# Mutating a minibinder against agmatine deiminase

The target is a bacterial agmatine deiminase: MYKKNLVRYRMPAEWEQHKATWLSWPHNPTDWPGKMSSVQKIYAELTQKLAAVEEVCILVNSERHEMRARTYLKQAHADLTNIHFHHISTNRSWIRDYGPVFVADNRTKRKLKRIMRFRFNGWARYPAHQKDDSVPLELAHRLNLKMISTKWKKVPLVLEGGSIDVNGFGTLVTTEECLLDQNVQPRNPGITKSELEKLFMEYLGITNVIWLNKGIEGDDTHGHVDDICRFVDRRTMVLAMETNSSDANALVLAENLERLKQVRLEDMSRPTVVTLPMPRPIYFKKWRLPASYANFYIANKIVLVPIFNDPADQKALGILADLFPARDVIGVHAVDLLIGLGGFHCITLQEPVLGIQH

The starting binder is: RKLTPEEARQELLTQYKKLRRLQRAARARGESLDEVEAILAKMSPGMAFYLRAMLADDDGPDDIEPEDFSDDGVLAAQEWARQQ

Predicted starting complex, target first:
Amino acid sequence: MYKKNLVRYRMPAEWEQHKATWLSWPHNPTDWPGKMSSVQKIYAELTQKLAAVEEVCILVNSERHEMRARTYLKQAHADLTNIHFHHISTNRSWIRDYGPVFVADNRTKRKLKRIMRFRFNGWARYPAHQKDDSVPLELAHRLNLKMISTKWKKVPLVLEGGSIDVNGFGTLVTTEECLLDQNVQPRNPGITKSELEKLFMEYLGITNVIWLNKGIEGDDTHGHVDDICRFVDRRTMVLAMETNSSDANALVLAENLERLKQVRLEDMSRPTVVTLPMPRPIYFKKWRLPASYANFYIANKIVLVPIFNDPADQKALGILADLFPARDVIGVHAVDLLIGLGGFHCITLQEPVLGIQH
Amino acid sequence: RKLTPEEARQELLTQYKKLRRLQRAARARGESLDEVEAILAKMSPGMAFYLRAMLADDDGPDDIEPEDFSDDGVLAAQEWARQQ
């Protein structure tokens, strides 16, 4: 009774049924030096696979941008009848991080869909982010959905969607490096763990937070959890693991495993933890890229998994296929996309099926 | 010199078209890209990085317009113009 009265909203898990998948079509060459054409082909391949199983909504900066996207989509043989373009300008294409968080409003009879707006400040790193920060406002208007502006101590609350993952039943996983570090890329300077847990309860219906330590090498977001750990159902989590003890990721990922052995879910049960391999290091020039099989996207009938032309690709696909027996697990080559420092989860955003007012 | 965003996009368009023509001409003759790199070396680091990112894509479009440049490009061009 008491906890029910404190929990107004529920964030659905990614594996719950989607109304649509949202993407922002790539247009900023600074994310993909020399690879914009290749990245657009990757987006078209992903969109073709998504549009075969659910509605796909794509943000484009202009009519010219839309017409270029349509050319790539036609070449990929995508079902254009399931693809809907929205002319909403963006700075970058990482909609996972700046897009709206959809929640169910439990104070309504039909569990109406609402938009939860967290502010986006370019991961506290990139100055050109104001268009991205406006995307939840633009979508609330276009979808005719009520929006809640999140706050901490009268200031806007900053949070990226890739920094969290949820099981839909009250547990959220995140990292201390991303949300609590005060030195490198603080999102909400001075915020405490206790304050964040209260805000996750207030806005997302979270009653239990799992705190991992750090993310992987090459991640310019400073510790996003969606490169390392994901829910695949209410009680099952995957965690990236590096077995080569000389790799910089080995100690970091081993620490996260030790933490997961000690945690409980919202119902006091222990999570089932399945490890995913890491690919061998991939570089662009001298910079290590944050390659991870954990950066997959769960759609209604498929799971899109980044693959890297690596011996571990087939092992990762096999593990994920066993975890998603009702879905087709599809590997798509992602090395050129990874130059922008993100995979398939980072460029996609789920809109769940929830109640709407008719 | 202070550029509006539209003036910055025009400057990017002018420089991109110039550099792309030089790049393609040098490649057609089997020559080095030294002239392209010399021009880029005179720009601010941000401006040079932005244009290099576009030029390194061999399949990049020929029909580019000012609206095709991102806000990162606009900021870089504005910064470079202030140094002129």

Every structure and outcome here comes from computation, not from laboratory measurement.

## Arg52 to Gln

Binder Arg52, in helix 3, has no consistent contact with the target. Can a mutation to Gln matter there?

The modelled interface improves, and this candidate becomes the baseline, the design on which new mutations are made and judged. Gln52 makes no lasting contact either, so the contacts do not explain the gain.

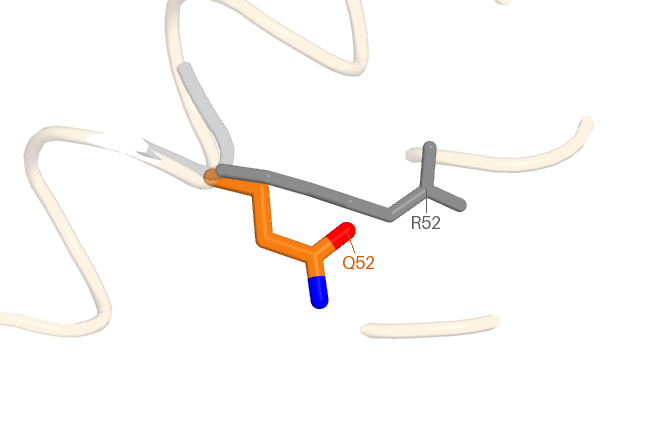
Arg52 to Gln, with the old side chain gray and the new one orange; target residues, blue in close-ups, are too distant to appear. Only one of the repeated predictions is pictured each time, with dashes for its possible hydrogen bonds; the description keeps to bonds found in a majority of the models.

## Met47 to Leu

Binder Met47, also in helix 3, does not engage the target. What does Leu do in its place?

The prediction is essentially unchanged, and Met47 stays. Leu47 also keeps clear of the target, and one hydrophobic side chain probably serves as well as the other.

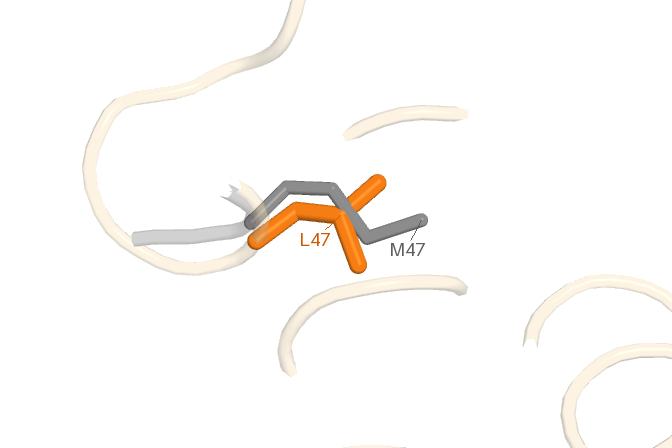
Met47 to Leu, with no target residue near enough to draw.

## Glu65 to Lys

Binder Glu65, in the loop between helices 3 and 4, rests against target Arg64. What happens when Lys reverses its charge?

The candidate comes out level with the baseline and is not kept. Lys65 still rests against Arg64, although binder Glu67 stops doing so. Charge at position 65 seems to matter little.

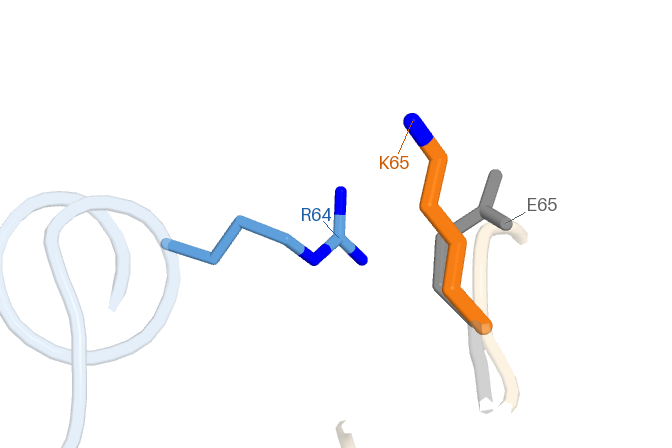
Glu65 to Lys beside target Arg64.

## Ile64 to Asp

Binder Ile64, in the same loop, only grazes target Arg64 and Arg68. How does Asp fare near these positive charges?

The modelled interface deteriorates sharply, so Ile64 stays. The candidate cannot be placed reliably on the target, leaving no contacts to read. Perhaps the hydrophobic Ile supports a loop shape that Asp cannot.

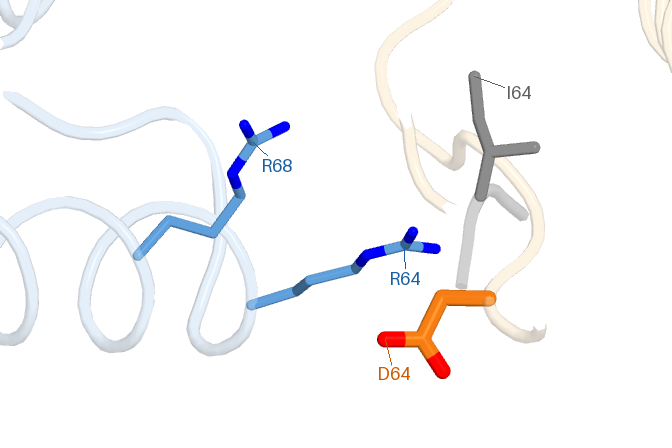
Ile64 to Asp near target Arg64 and Arg68.

## Ser70 to Ala

Binder Ser70, at the loop's end, lies against target Asn28. What follows when Ala removes its hydroxyl?

The calculation has no real preference, and the baseline stands. Ala70 lies against Asn28 too, suggesting that the hydroxyl is dispensable.

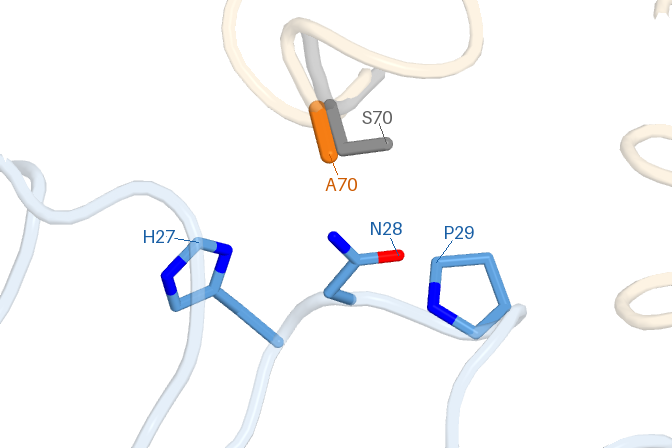
Ser70 to Ala with target His27, Asn28 and Pro29.

## Glu67 to Lys

In the baseline, the binder's loop residue Glu67 leans on target Arg64 and forms a salt bridge with it. How does Lys compare?

It comes out behind in the prediction and is dropped. Lys67 hardly reaches Arg64, probably because like charges repel. Binder Glu65 takes up a salt bridge with that arginine, apparently without making up the loss.

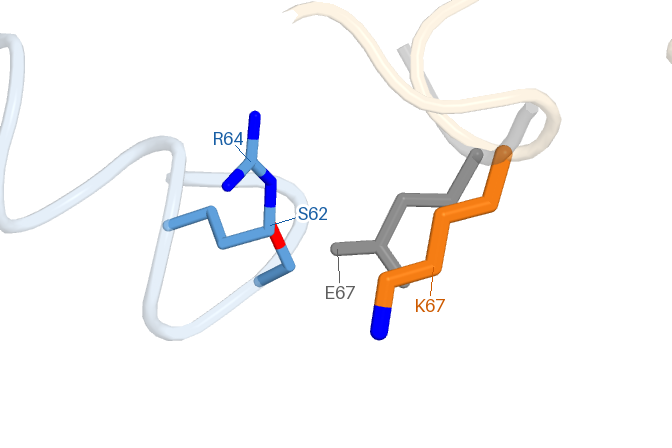
Glu67 to Lys with target Ser62 and Arg64.

## Gly46 to Pro and Gly60 to Tyr

Binder Gly46, in helix 3, has no regular target contact, while Gly60, in the loop, brushes target Ser37. What comes of making them Pro and Tyr, respectively?

The prediction hardly moves, and neither mutation is kept. Pro46 stays off the target and Tyr60 settles against target Met36. Binder Asp59 loses its backbone hydrogen bond to Ser37, and binder Glu67 its packing against target Arg64, so gains and losses may cancel.

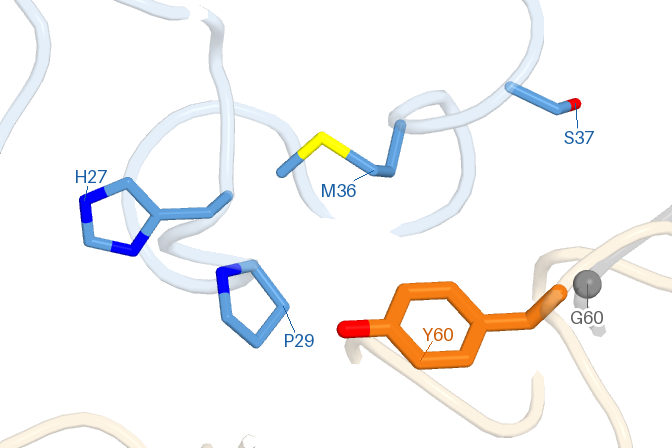
Gly60 to Tyr with target His27, Pro29, Met36 and Ser37.

## Pro61 to Glu

The binder's loop residue Pro61 sits against target Arg68. What does a negatively charged Glu do here?

The calculation disfavors it, and Pro61 remains. Glu61 finds no stable partner on the target. Binder Phe49 and Ala53 lose contact with target Pro33, and Ala53 its backbone hydrogen bond to target Gly34, though binder Asp57 and Leu75 gain contacts. Proline's rigidity may help position the wider interface.

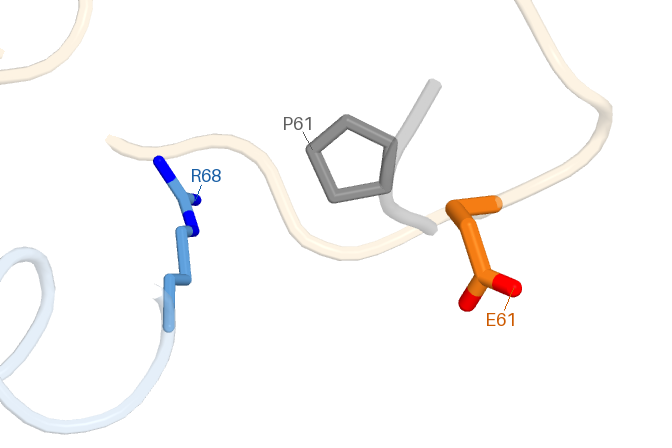
Pro61 to Glu near target Arg68.

## Ala56 to Ile

Binder Ala56, in helix 3, lightly touches target Gly34. What is the effect of the larger Ile?

The candidate falls far behind in the prediction and is discarded. Ile56 presses against Gly34, while binder Asp59 loses its hydrogen bond to target Ser37 and binder Glu67 its packing against target Arg64. The added bulk probably disturbs a close fit.

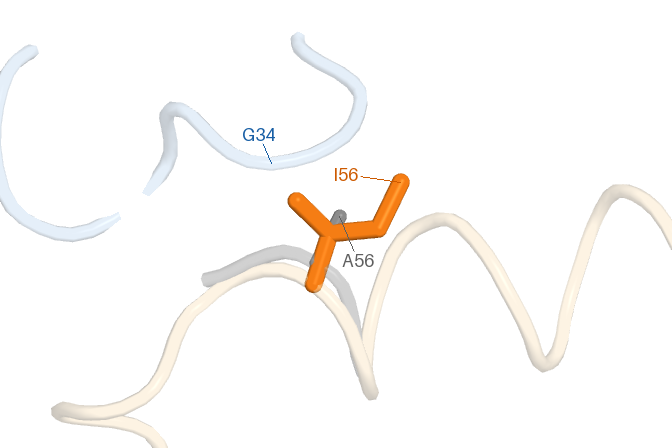
Ala56 to Ile beside target Gly34.

## Ala56 to Val

Val is intermediate in size between Ala and Ile. How does it fare in place of binder Ala56, next to target Gly34?

It too is strongly disfavored by the calculation, so Ala56 stays. Val56 skims target Gly34, Met36 and Ser37. Binder Asp57 trades its hydrogen bonds to the Met36 and Ser37 backbone for a backbone bond with Gly34 and a salt bridge with target Lys35. Both candidates suggest too little room for a branched side chain.

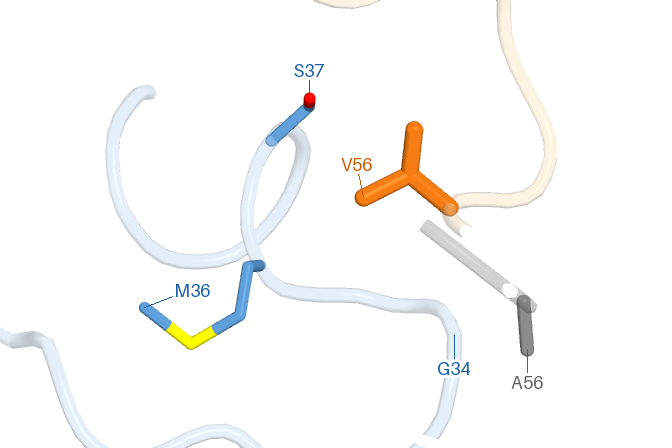
Ala56 to Val with target Gly34, Met36 and Ser37, the old binder overlaid on the new pose.

## Glu65 to Leu and Ser70 to Asn

In the binder's loop, Glu65 touches target Arg64 and Ser70 touches target Asn28. What if they become Leu and Asn?

The modelled interface deteriorates, and the pair is set aside. Leu65 keeps the Arg64 contact, and Asn70 forms a hydrogen bond with Asn28. These contacts do not account for the decline, and neither mutation can be singled out.

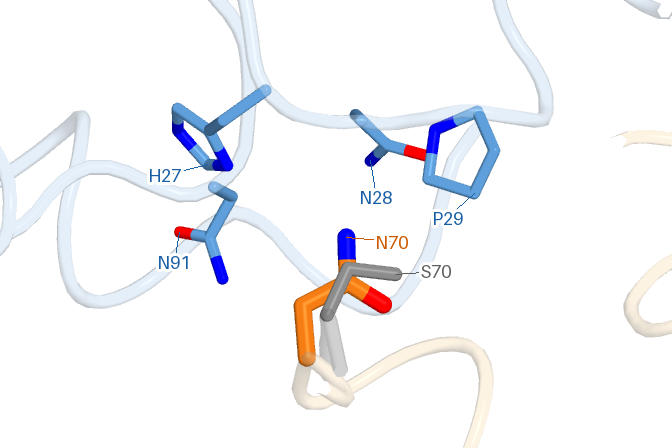
Ser70 to Asn with target His27, Asn28, Pro29 and Asn91.

## Asp59 to Asn and Asp72 to Met

Binder Asp59, in the loop, hydrogen-bonds through its backbone to target Ser37. Binder Asp72, in helix 4, has a hydrogen bond to target Asn28 and a salt bridge to target Arg92. What happens with neutral Asn and Met?

The candidate comes out far behind in the prediction, and both aspartates remain. Asn59 only grazes Ser37, while Met72 lies against target Asn28 and Ala128. The lost salt bridge is a plausible cause, but either mutation could contribute.

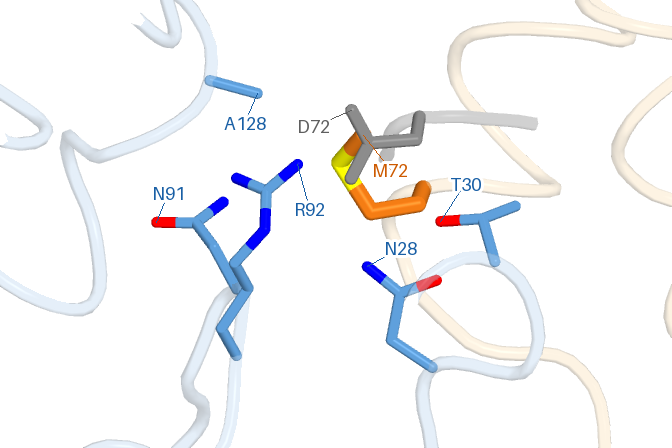
Asp72 to Met with target Asn28, Thr30, Asn91, Arg92 and Ala128.

## Phe49 to Val and Glu67 to Arg

Binder Phe49, in helix 3, covers target Thr30 and Pro33, and binder Glu67 pairs with target Arg64. How do Val and Arg serve instead?

The calculation heavily disfavors them, and the baseline holds. No dependable bound arrangement emerges. Val may be too small to replace the ring, and Arg67 may repel Arg64, as suspected for Lys, but the effects cannot be separated.

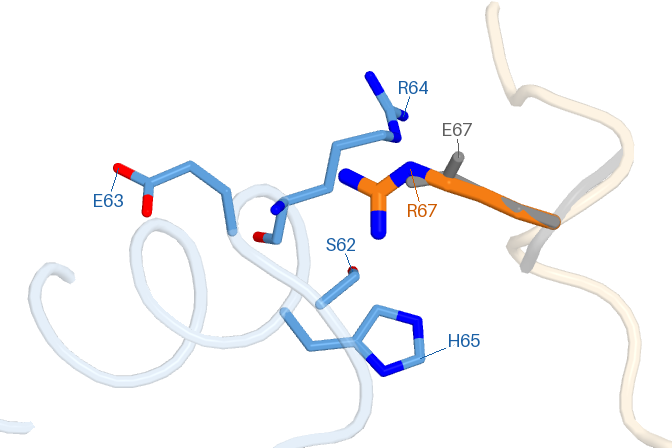
Glu67 to Arg, overlaid on the earlier design's pose, with target Ser62, Glu63, Arg64 and His65.

## Asp58 to Pro and Gly60 to Tyr

In the binder's loop, Asp58 has no persistent target contact and Gly60 brushes target Ser37. What results from Pro at 58 with Tyr at 60?

This candidate comes out ahead in the prediction and becomes the baseline. Pro58 stays off the target, while Tyr60 nestles against target Pro29 and Met36. The gain comes despite lost backbone hydrogen bonds from binder Asp59 and Asp63 to target Ser37 and Arg64, and lost packing by binder Glu67. Tyr60 brings no net gain alongside Pro46, so Pro58 may shape the loop to suit the ring, though neither mutation is tested alone.

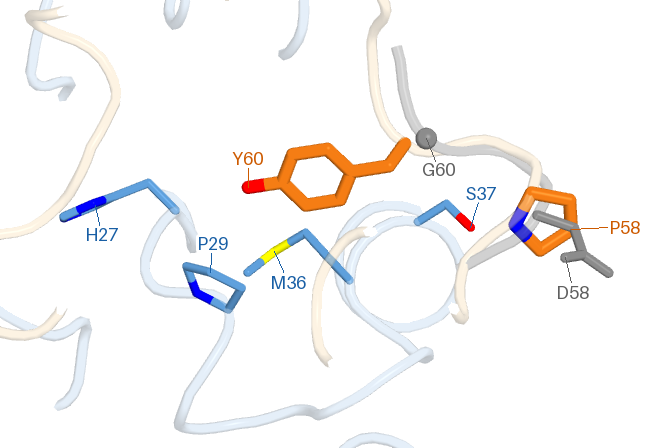
Asp58 to Pro and Gly60 to Tyr with target His27, Pro29, Met36 and Ser37.

## Glu65 to Gln and Asp71 to Glu

Binder Glu65 rests on target Arg64. Binder Asp71, in helix 4, hydrogen-bonds to target Asn91 and forms a salt bridge with target Lys131. What do Gln and Glu change?

The prediction is about even, and neither is adopted. Both preserve those contacts, which may explain the tie. Glu71 adds packing against Lys131, while binder Asp63 loses a backbone hydrogen bond to target Arg68.

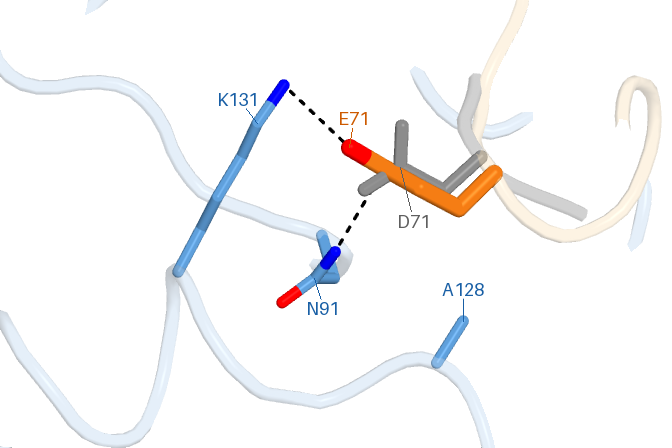
Asp71 to Glu with target Asn91, Ala128 and Lys131.

## Asp57 to Gly and Asp59 to Tyr

In the binder's loop, Asp57 lies against target Gly34 and hydrogen-bonds to the backbone of target Met36 and Ser37 and to the Ser37 side chain. Binder Asp59 now just skims Ser37. How do Gly57 and Tyr59 fare?

The modelled interface deteriorates severely, and the candidate is dropped. Its position on the target is too uncertain to give contacts. Gly has no side chain to make Asp57's hydrogen bonds, a likely cause, although Tyr59 may share the blame.

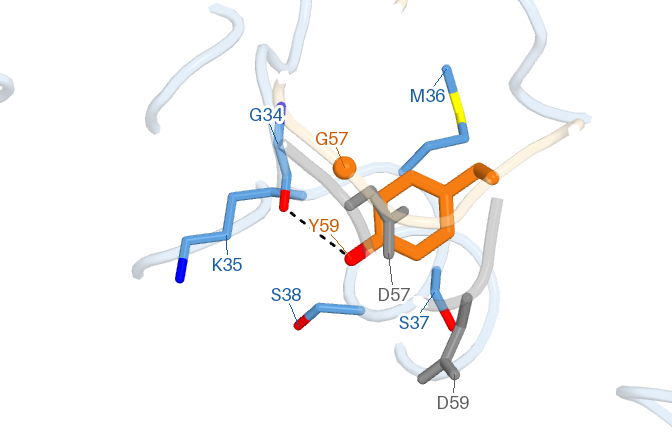
Asp57 to Gly and Asp59 to Tyr with target Gly34 through Ser38.

## The resulting design and what the target wants

The best design overall carries Arg52 to Gln, Asp58 to Pro and Gly60 to Tyr. Its interface is confidently modelled, and the calculation favors it over the start.

Its sequence is: RKLTPEEARQELLTQYKKLRRLQRAARARGESLDEVEAILAKMSPGMAFYLQAMLADPDYPDDIEPEDFSDDGVLAAQEWARQQ

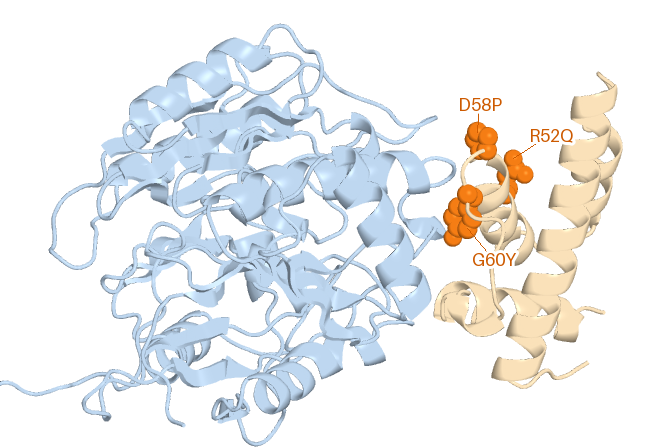
The final complex, with the target pale blue, the binder pale orange and side chains that differ from the start as orange spheres.

The predictions favor hydrophobic cover over target Pro29, Thr30, Pro33 and Met36, supplied by binder Phe49, Tyr50, Ala53, Met54 and Tyr60, the last paired with Pro58. Beside this patch, they favor a small Ala at binder position 56 and a hydrogen-bonding Asp at 57, facing target Gly34 through Ser37.

The target's basic residues are met by acids: binder Asp63 and Asp68 at target Arg68, binder Asp68 at target Arg64, binder Asp71 or Glu71 at target Lys131, and binder Asp72 at target Arg92. Yet extra acids nearby are disfavored when they replace binder Pro61 or Ile64, which may hold the loop's shape.

Binder positions 47, 65 and 70 tolerate some substitutions. The predictions argue against branched bulk at 56, positive charge at 67 and, on the evidence of paired mutations only, shrinking Phe49 or removing the carboxylates at 57 and 72.